Antibody replacements against an AlpA family regulator

The target is an AlpA family transcriptional regulator from Massilia, possibly just one domain of it.

Target sequence: MIQNDHLIPVTKVASILGIGVSTAWLWCTTKAGFPIPMRLSPKCTRWSLNEVNSFAEGLKLARYCG

The site spans target W25 to T30 in a helix, the loop from K31 to P37, a helical face from E51 to A62, and G66 at the chain's end. The binder is an antibody Fv with a heavy chain (HC) and a light chain (LC), each numbered sequentially.

Starting design: VH: QVQLVQSGAEVKKPGASVKLSCKASGYGFYVSQIHWVRQAPGQSLEWLGWILMYSGRTQYSQKFQDRVTITRDTSARTSYMELSSLRSGDTAVYFCARPDVFAERLPLDYWGKGTLVTVSS VL: DIQMTQSPDSLAVSLGERATINCKSSQSLFNPIPGKNALAWYQQKPGQPPKVLIYWASNRASGVPDRFSASGSGTDFTLTISSLQAADVAVYYCHQSYNYRSTFGQGTKVEIK

Folding the sequences together gives this model.
């Protein structure tokens, strides 16, 4: 069974996280724990939608749980 | 207060496996990248790998990738590291460590106290 | 994996004198975004886990005294203790975090002469 996941571009990552596209690229290399992208080609970088959603939910929990 | 609490010391024979635990407390647990690092007595630090707690995704050192497995149980707030096919050279203190989740930097800000694993015949 | 080589392996320095530790990587640690080198320095005292001193090659971590400074880029990095104190007797490690992977240098033991 193939997992029901989608490969999304940085613009969608930024939208899900409520951040700018430039911040999403910055966090790839500066924020430990940020979802690891898949480089499908030199000019095509994608993320797992499921990973990005899990990260987004985790950020909400971190703010409220301390 | 971020805290990493590690399991107790282990004594193993060559050829066995060991599974160590690292329980995380404090803010940012779910988005944490938990690293495992070992240090043989009087020797340098060696990075073994890391796991992302929210996804279970891992990266392993090339040296250890055939023998190390890092897992997690999010409900228990715990990461596990298993090292197989133990040999005397695996005698070391095994640390877990993590970055500050809100810092935009990569160093390992928080460390457990380490778990001594002794491998002897 | 990227190899990290420190020099010297050990160093004896008189109190108040300058200690200099070098670290060389087998490939560049520079990321164009954020325009920084993924290099950190740690101090480790006996019986303790390591403590972060420097991140992004040159930034002092909070609470680290001004006598610690660091520089370098690409493949060559330096940690300097401008005036060695007794509390600085430790082993020092460089650490790379380039491209989601990690490697430590072999360490440099600093002692009082």
């Amino acid at each position: 069974m193939i997992q029901n996941d989608h490969l999304i571009p940085v613009t969608k990552v930024a939208s899900i996280l409520g951040i700018g596209v430039s911040t999403a690229w910055l966090w790839c290399t500066t924020k430990a724990g940020f979802p690891i992208p898949m480089r499908l080609s030199p000019k095509c970088t994608r993320w797992s939608l499921n990973e990005v959603n899990s990260f987004a939910e985790g950020l909400k929990l971190a703010r409220y749980c301390g | 207060q971020v805290q990493l609490v590690q399991s107790g010391a282990e004594v193993k024979k060559p050829g066995a496996s060991v599974k160590l635990s690292c329980k995380a407390s404090g803010y940012g647990f779910y988005v944490s990248q938990i690293h495992w690092v070992r240090q043989a007595p009087g020797q340098s630090l060696e990075w073994l790998g890391w796991i992302l707690m929210y996804s279970g995704r891992t990266q392993y050192s090339q040296k250890f990738q055939d023998r190390v497995t890092i897992t997690r149980d999010t409900s228990a707030r715990t990461s596990y590291m298993e090292l197989s096919s133990l040999r005397s050279g695996d005698t070391a203190v095994y640390f877990c460590a993590r970055p500050d989740v809100f810092a935009e930097r990569l160093p390992l800000d928080y460390w457990g106290k380490g778990t001594l694993v002794t491998v002897s015949s | 994996d990227i190899q990290m080589t420190q020099s010297p392996d050990s160093l004896a320095v008189s109190l108040g004198e300058r200690a200099t530790i070098n670290c060389k990587s087998s490939q560049s640690l520079f990321n164009p975004i954020p325009g920084k080198n993924a290099l950190a320095w740690y101090q480790q005292k006996p019986g303790q886990p390591p403590k972060v001193l420097i991140y992004w090659a040159s930034n002092r971590a909070s609470g680290v005294p001004d006598r610690f400074s660091a520089s370098g880029s690409g493949t060559d990095f330096t940690l300097t203790i401008s005036s060695l104190q007794a509390a600085d007797v430790a082993v020092y490690y460089c650490h790379q975090s380039y491209n989601y992977r990690s490697t430590f240098g072999q360490g440099t033991k600093v002692e009082i002469k």

All structures and binding effects here are computed, not measured, and may be mistaken. Each variant is compared with the template, the best design up to that point.

What happens with LC I33->Y/LC W56->G? Result: The pair is predicted to destabilize the complex strongly. In the template, LC I33 in CDR-L1 packs against target L26 and hydrogen bonds through its backbone to target T29, while LC W56 in CDR-L2 rests on target T30. Tyrosine adds bulk and glycine removes a broad ring, but the variant has no reliable placement to show which matters.

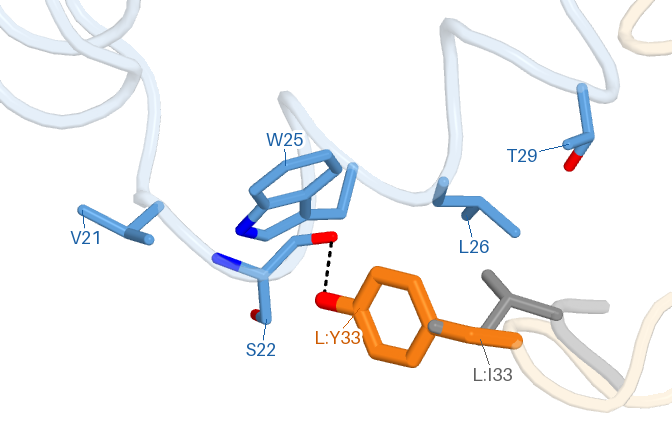
LC I33->Y near target W25, L26 and T29, with the old side chain gray, the new one orange and target residues blue. Only one of the repeated predictions is pictured each time, with dashes for its possible hydrogen bonds; the text follows the consensus of the predictions, so the two can differ.

How does HC R57->K/LC I33->V fare? Result: It is predicted to destabilize the complex. At HC 57 in CDR-H2, lysine keeps the salt bridge to target E51 but lacks arginine's packing on target I36. The smaller LC V33 retains isoleucine's contacts. Positive charge alone may not be enough at HC 57, though valine could share the blame.

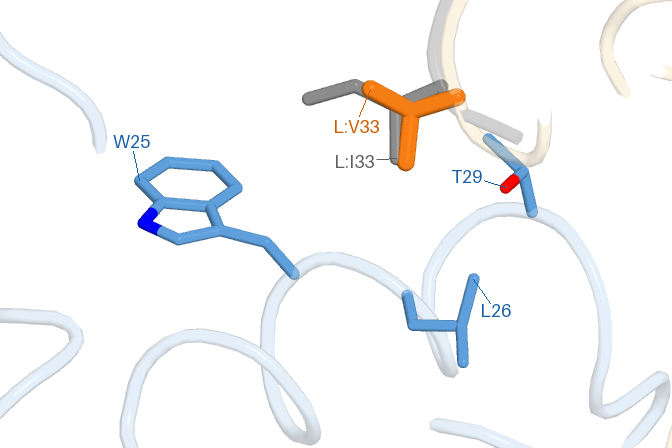
LC I33->V beside target W25, L26 and T29.

What about HC Y30->T/HC V31->E, both in CDR-H1? Result: Strong destabilization is predicted. HC Y30 lies on target G58, and HC V31 fits against target F55, G58 and L59. The variant cannot be positioned with confidence, but burying a charged glutamate on that nonpolar patch would plausibly be costly.

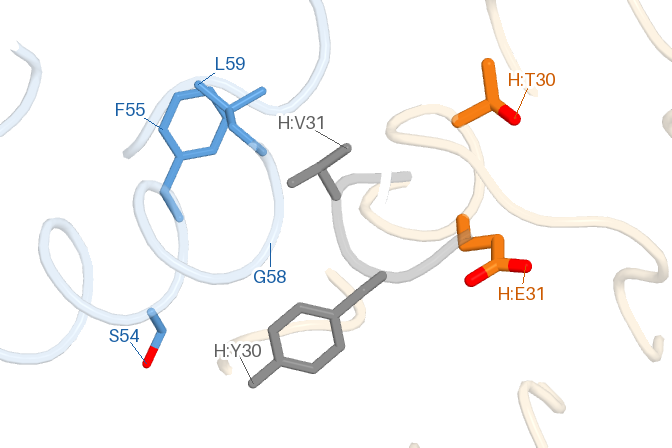
HC Y30->T/HC V31->E laid onto the template's pose, with target S54, F55, G58 and L59.

What follows from HC L106->F/LC I33->F? Result: These replacements are predicted to destabilize the complex greatly. HC L106 in CDR-H3 normally touches target T30 and A32, and LC I33 touches target L26. No dependable binding geometry emerges. Both sites remain hydrophobic, so the size or shape of a ring may be the difficulty.

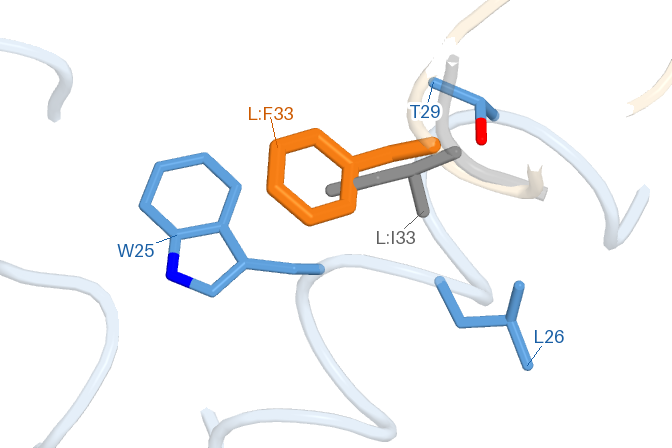
LC I33->F with target W25, L26 and T29.

What is the effect of HC L52->N/HC R57->S? Result: The model predicts a much less stable complex. In the template, these CDR-H2 residues cover target G33 and I36 and supply the salt bridge to target E51. Small polar side chains would probably give up much of that, although the variant's placement is too uncertain to tell.

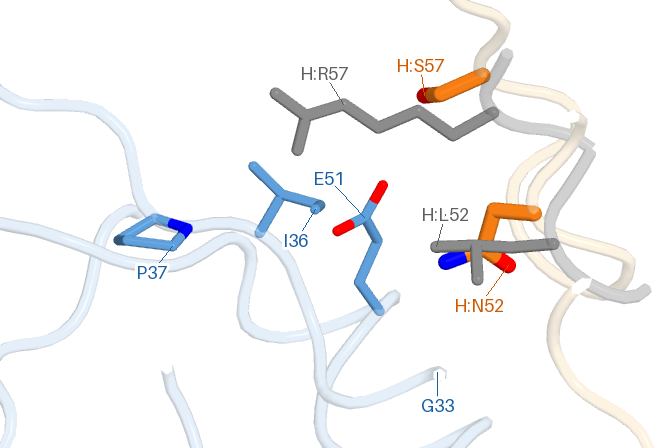
HC L52->N/HC R57->S laid onto the template's pose, with target G33, I36, P37 and E51.

How does the complex respond to HC S55->A/HC R57->N? Result: The variant is predicted to destabilize it. HC A55 touches target E51 as serine did. HC N57 trades the salt bridge for a hydrogen bond to target E51 and leaves target I36, which HC L52 now reaches. A polar link without packing from HC 57 may be insufficient.

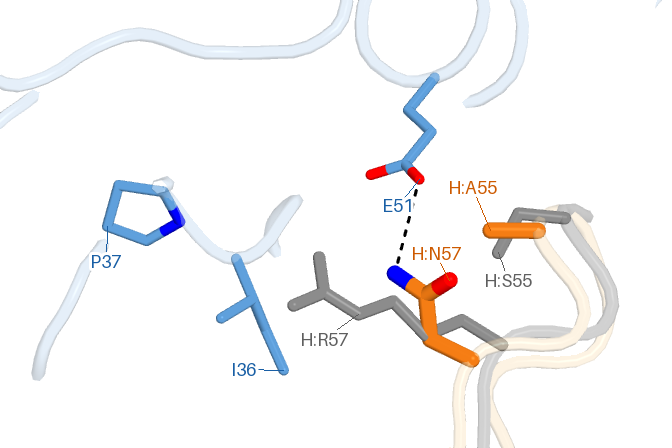
HC S55->A/HC R57->N near target I36, P37 and E51.

What does HC Y27->M/HC Y30->H do? Result: It is predicted to stabilize the complex and becomes the template. In CDR-H1, HC M27 still packs on target G66, though without the earlier backbone hydrogen bond. HC H30 keeps target G58 and adds target L61. The smaller ring may sit better along this helix, but the two replacements cannot be credited separately.

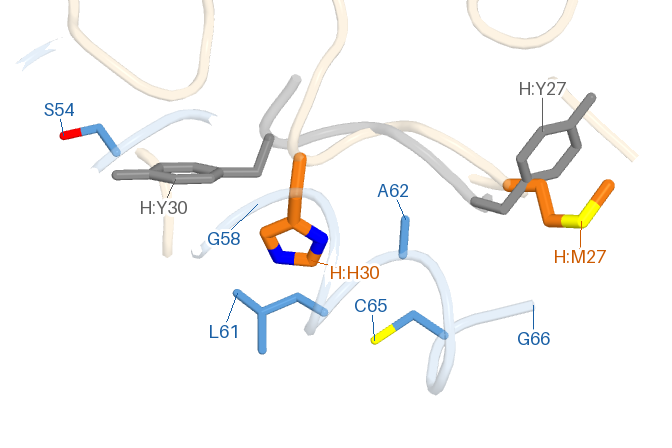
HC Y27->M/HC Y30->H with target G58, L61 and G66.

Where does HC H30->Y/HC L106->N lead? Result: Destabilization is predicted. Restoring tyrosine at HC 30 loses target L61. HC N106 exchanges leucine's packing on target T30 and A32 for a hydrogen bond to the target T29 backbone, and LC Y100 in CDR-L3 loses its bond to the target C28 backbone. The new polar contact apparently does not repay these losses.

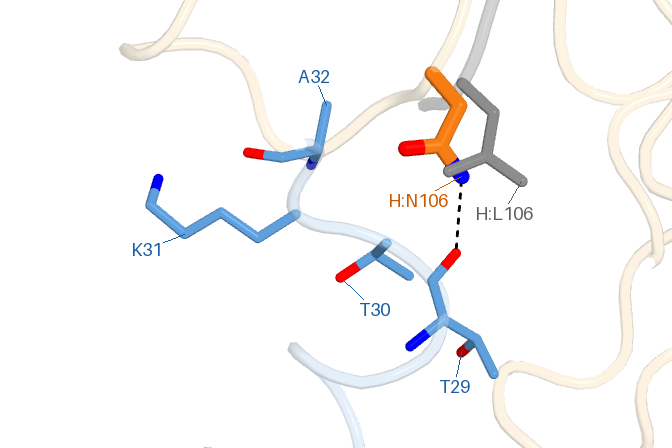
HC L106->N beside target T29, T30, K31 and A32.

How does HC M27->K/HC R105->K compare? Result: The pair is predicted to stabilize the complex, and both lysines are carried forward. HC K27 touches target G66 as methionine did. HC K105 in CDR-H3 keeps the backbone-to-backbone hydrogen bond with target T30, which needs no particular side chain. These unchanged contacts do not explain the gain.

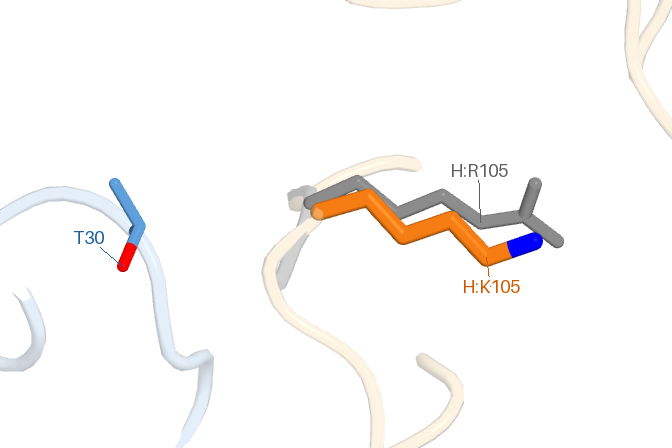
HC R105->K next to target T30.

What comes of HC H30->L/HC R57->Y? Result: This combination is predicted to destabilize the complex severely. HC L30 retains target G58 but not L61. HC Y57 packs on target I36 but loses the salt bridge and packing with target E51. Nearby, HC S55 loses the hydrogen bond it makes to target E51 in the template, and HC Y54 its packing on target G33. Leaving the glutamate without these partners is a likely cost.

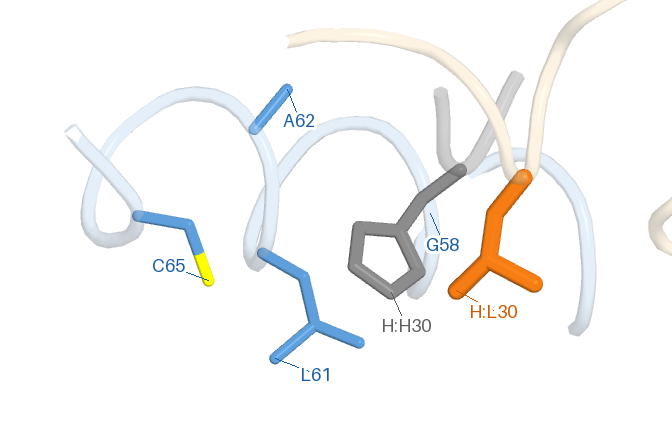
HC H30->L with target G58, L61 and A62.

What about HC G26->S/HC F102->Y? Result: The prediction is a less stable complex. HC G26 in CDR-H1 only grazes target G66, and serine finds no lasting contact. In CDR-H3, HC Y102 packs on target A62 but lacks the backbone hydrogen bond from HC F102 to target K31. The added hydroxyl may shift the loop.

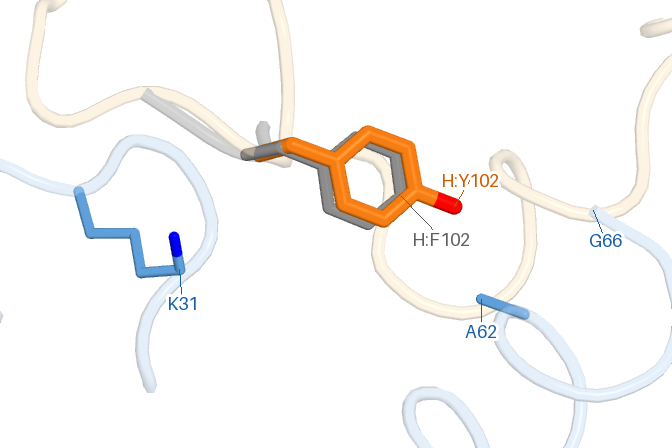
HC F102->Y near target K31, A62 and G66.

What happens with HC R57->H/HC V101->P? Result: The variant is predicted to stabilize the complex and becomes the template. HC H57 packs on target I36 and E51, with a hydrogen bond to E51 in place of the salt bridge. HC L52 also gains target I36, suggesting a snugger fit around the compact ring. HC P101 lacks valine's backbone bond to target K31 and only brushes target K31 and A32, though it might help by stiffening CDR-H3.

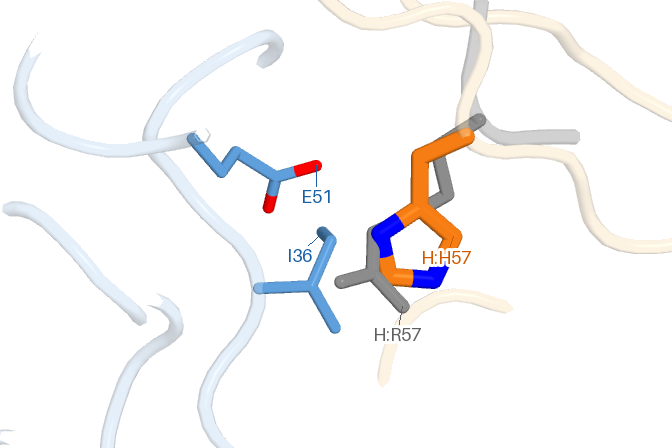
HC R57->H with target I36 and E51.

How does HC G26->E/HC Y54->Q fare? Result: It is predicted to destabilize the complex markedly. HC Y54 in CDR-H2 hydrogen bonds to the target G33 backbone and packs on target G33, P35, E51, S54 and F55, whereas glutamine merely skims the helix. HC S55, H57 and K27 also lose contacts. HC E26 reaches target C65, seemingly little compensation for a ring that spans loop and helix.

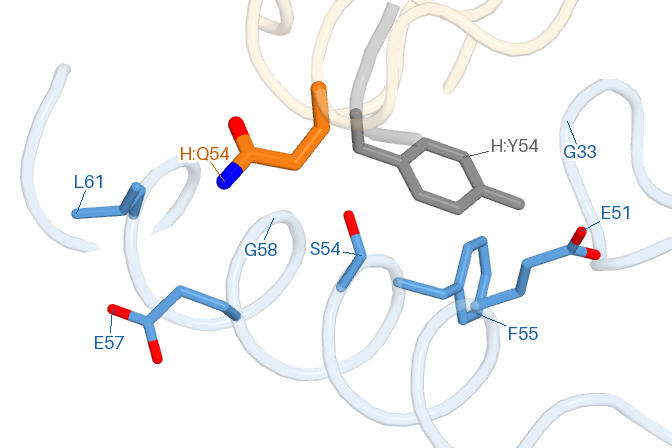
HC Y54->Q with target G33, E51, S54, F55 and G58.

What does HC V31->Y/LC I33->V do? Result: A large destabilization is predicted. HC Y31 keeps valine's partners and adds target A62, but LC V33 only weakly meets target W25, L26 and T29, which isoleucine engages in the template. HC F102 loses its bond to target K31, and LC Y100 its packing on target C28. The bulky tyrosine may pry the surfaces apart, or the shorter valine may loosen the LC's hold.

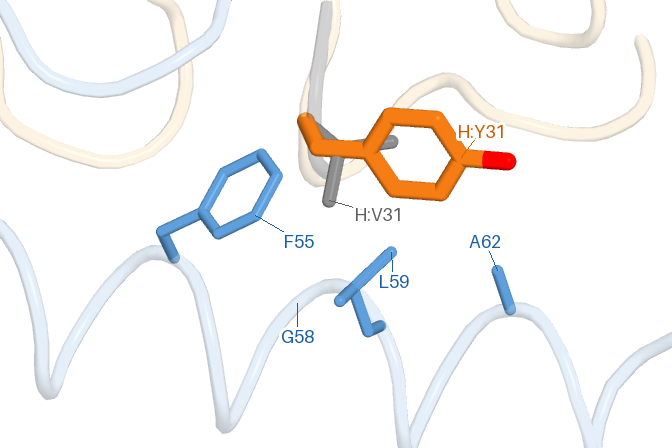
HC V31->Y against target F55, G58, L59 and A62.

What is the effect of HC F102->L/HC K105->Q? Result: Together they are predicted to destabilize the complex. HC Q105 preserves the backbone bond to target T30. HC L102 loses both the packing on target A62 and the backbone bond to target K31. Phenylalanine's shape may help seat the loop, though losing the charge at HC 105 could also matter.

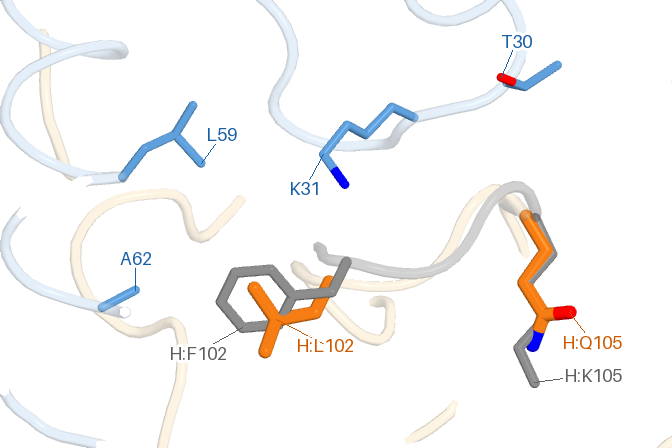
HC F102->L/HC K105->Q near target T30, K31 and A62.

What follows from HC Y54->S/LC W56->H? Result: This variant is predicted to destabilize the complex. Of the tyrosine's partners, HC S54 keeps only target S54, and LC H56 lets go of target T30. HC S55 and H57 both lose contacts with target E51. CDR-L1 gains packing on target L26 and T29, apparently too little to offset the two large rings.

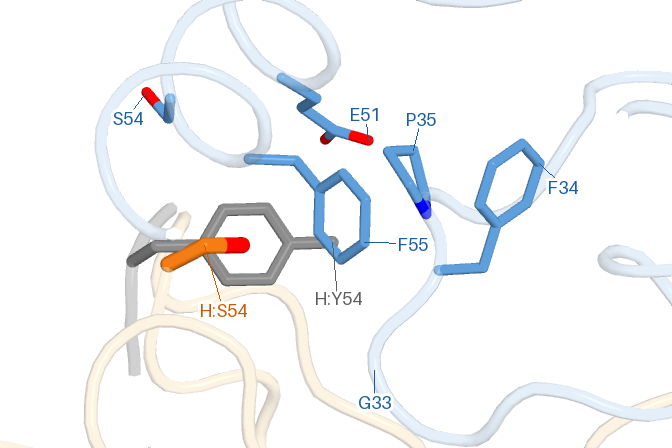
HC Y54->S with target G33, P35, E51, S54 and F55.

How does HC K27->Y/HC H57->R compare? Result: Restoring these starting residues is predicted to destabilize the complex. HC Y27 still packs on target G66. HC R57 regains the salt bridge to target E51 and adds a hydrogen bond to the target I36 backbone, while HC L52 loses target I36. The extra polar bonds bring no net gain, so close packing here, or lysine at HC 27, may count for more.

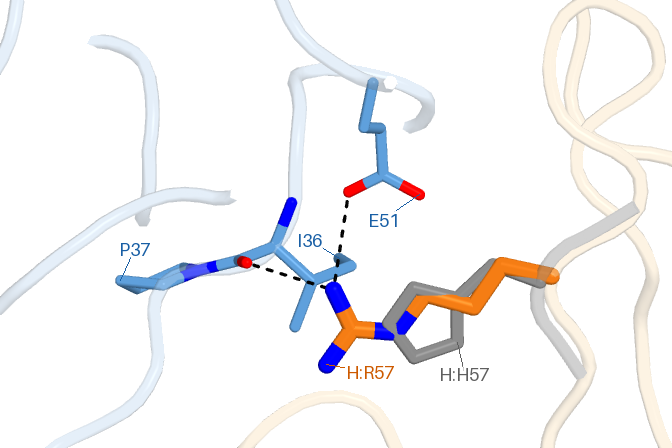
HC H57->R beside target I36, P37 and E51.

The best design overall carries HC Y27->K/HC Y30->H/HC R57->H/HC V101->P/HC R105->K. It is predicted to form a far more stable complex than the starting design, and its interface is modelled with confidence.

Final design: VH: QVQLVQSGAEVKKPGASVKLSCKASGKGFHVSQIHWVRQAPGQSLEWLGWILMYSGHTQYSQKFQDRVTITRDTSARTSYMELSSLRSGDTAVYFCARPDPFAEKLPLDYWGKGTLVTVSS VL: DIQMTQSPDSLAVSLGERATINCKSSQSLFNPIPGKNALAWYQQKPGQPPKVLIYWASNRASGVPDRFSASGSGTDFTLTISSLQAADVAVYYCHQSYNYRSTFGQGTKVEIK

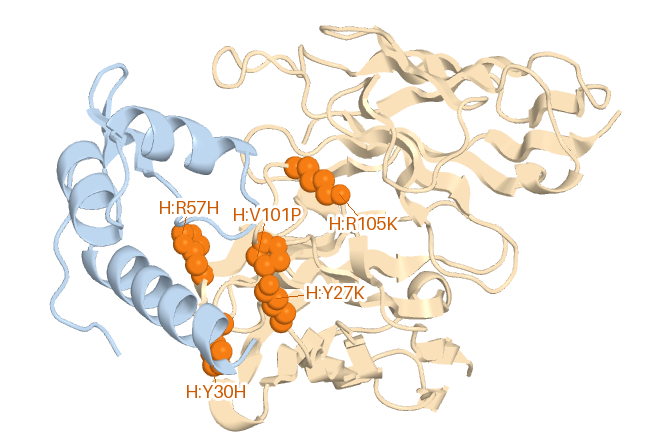
The whole final complex, with the target pale blue, the binder pale orange and side chains that differ from the start as orange spheres.

Because replacements came in pairs, preferences at single positions are inferences. In CDR-H2, the predictions favor tyrosine at HC 54 to span the target's loop and helix, HC W50 and L52 against target I36, and HC S55 hydrogen bonded to target E51. At HC 57 they favor histidine, which both packs on target I36 and bonds to target E51. In CDR-H1, they favor histidine at HC 30 to reach target L61 and a small hydrophobic valine at HC 31 against target F55, G58 and L59.

Around target W25 to A32, the favored arrangement combines backbone hydrogen bonds with fitted nonpolar side chains: HC F102 and L106, and LC I33, W56 and Y100. Lysines at HC 27 and 105 and proline at HC 101 accompany predicted gains that their contacts do not explain. The predictions advise against charge or bulk at HC 31, resizing LC 33, shrinking the rings at HC 54 or LC 56, and giving up close packing for a polar bond.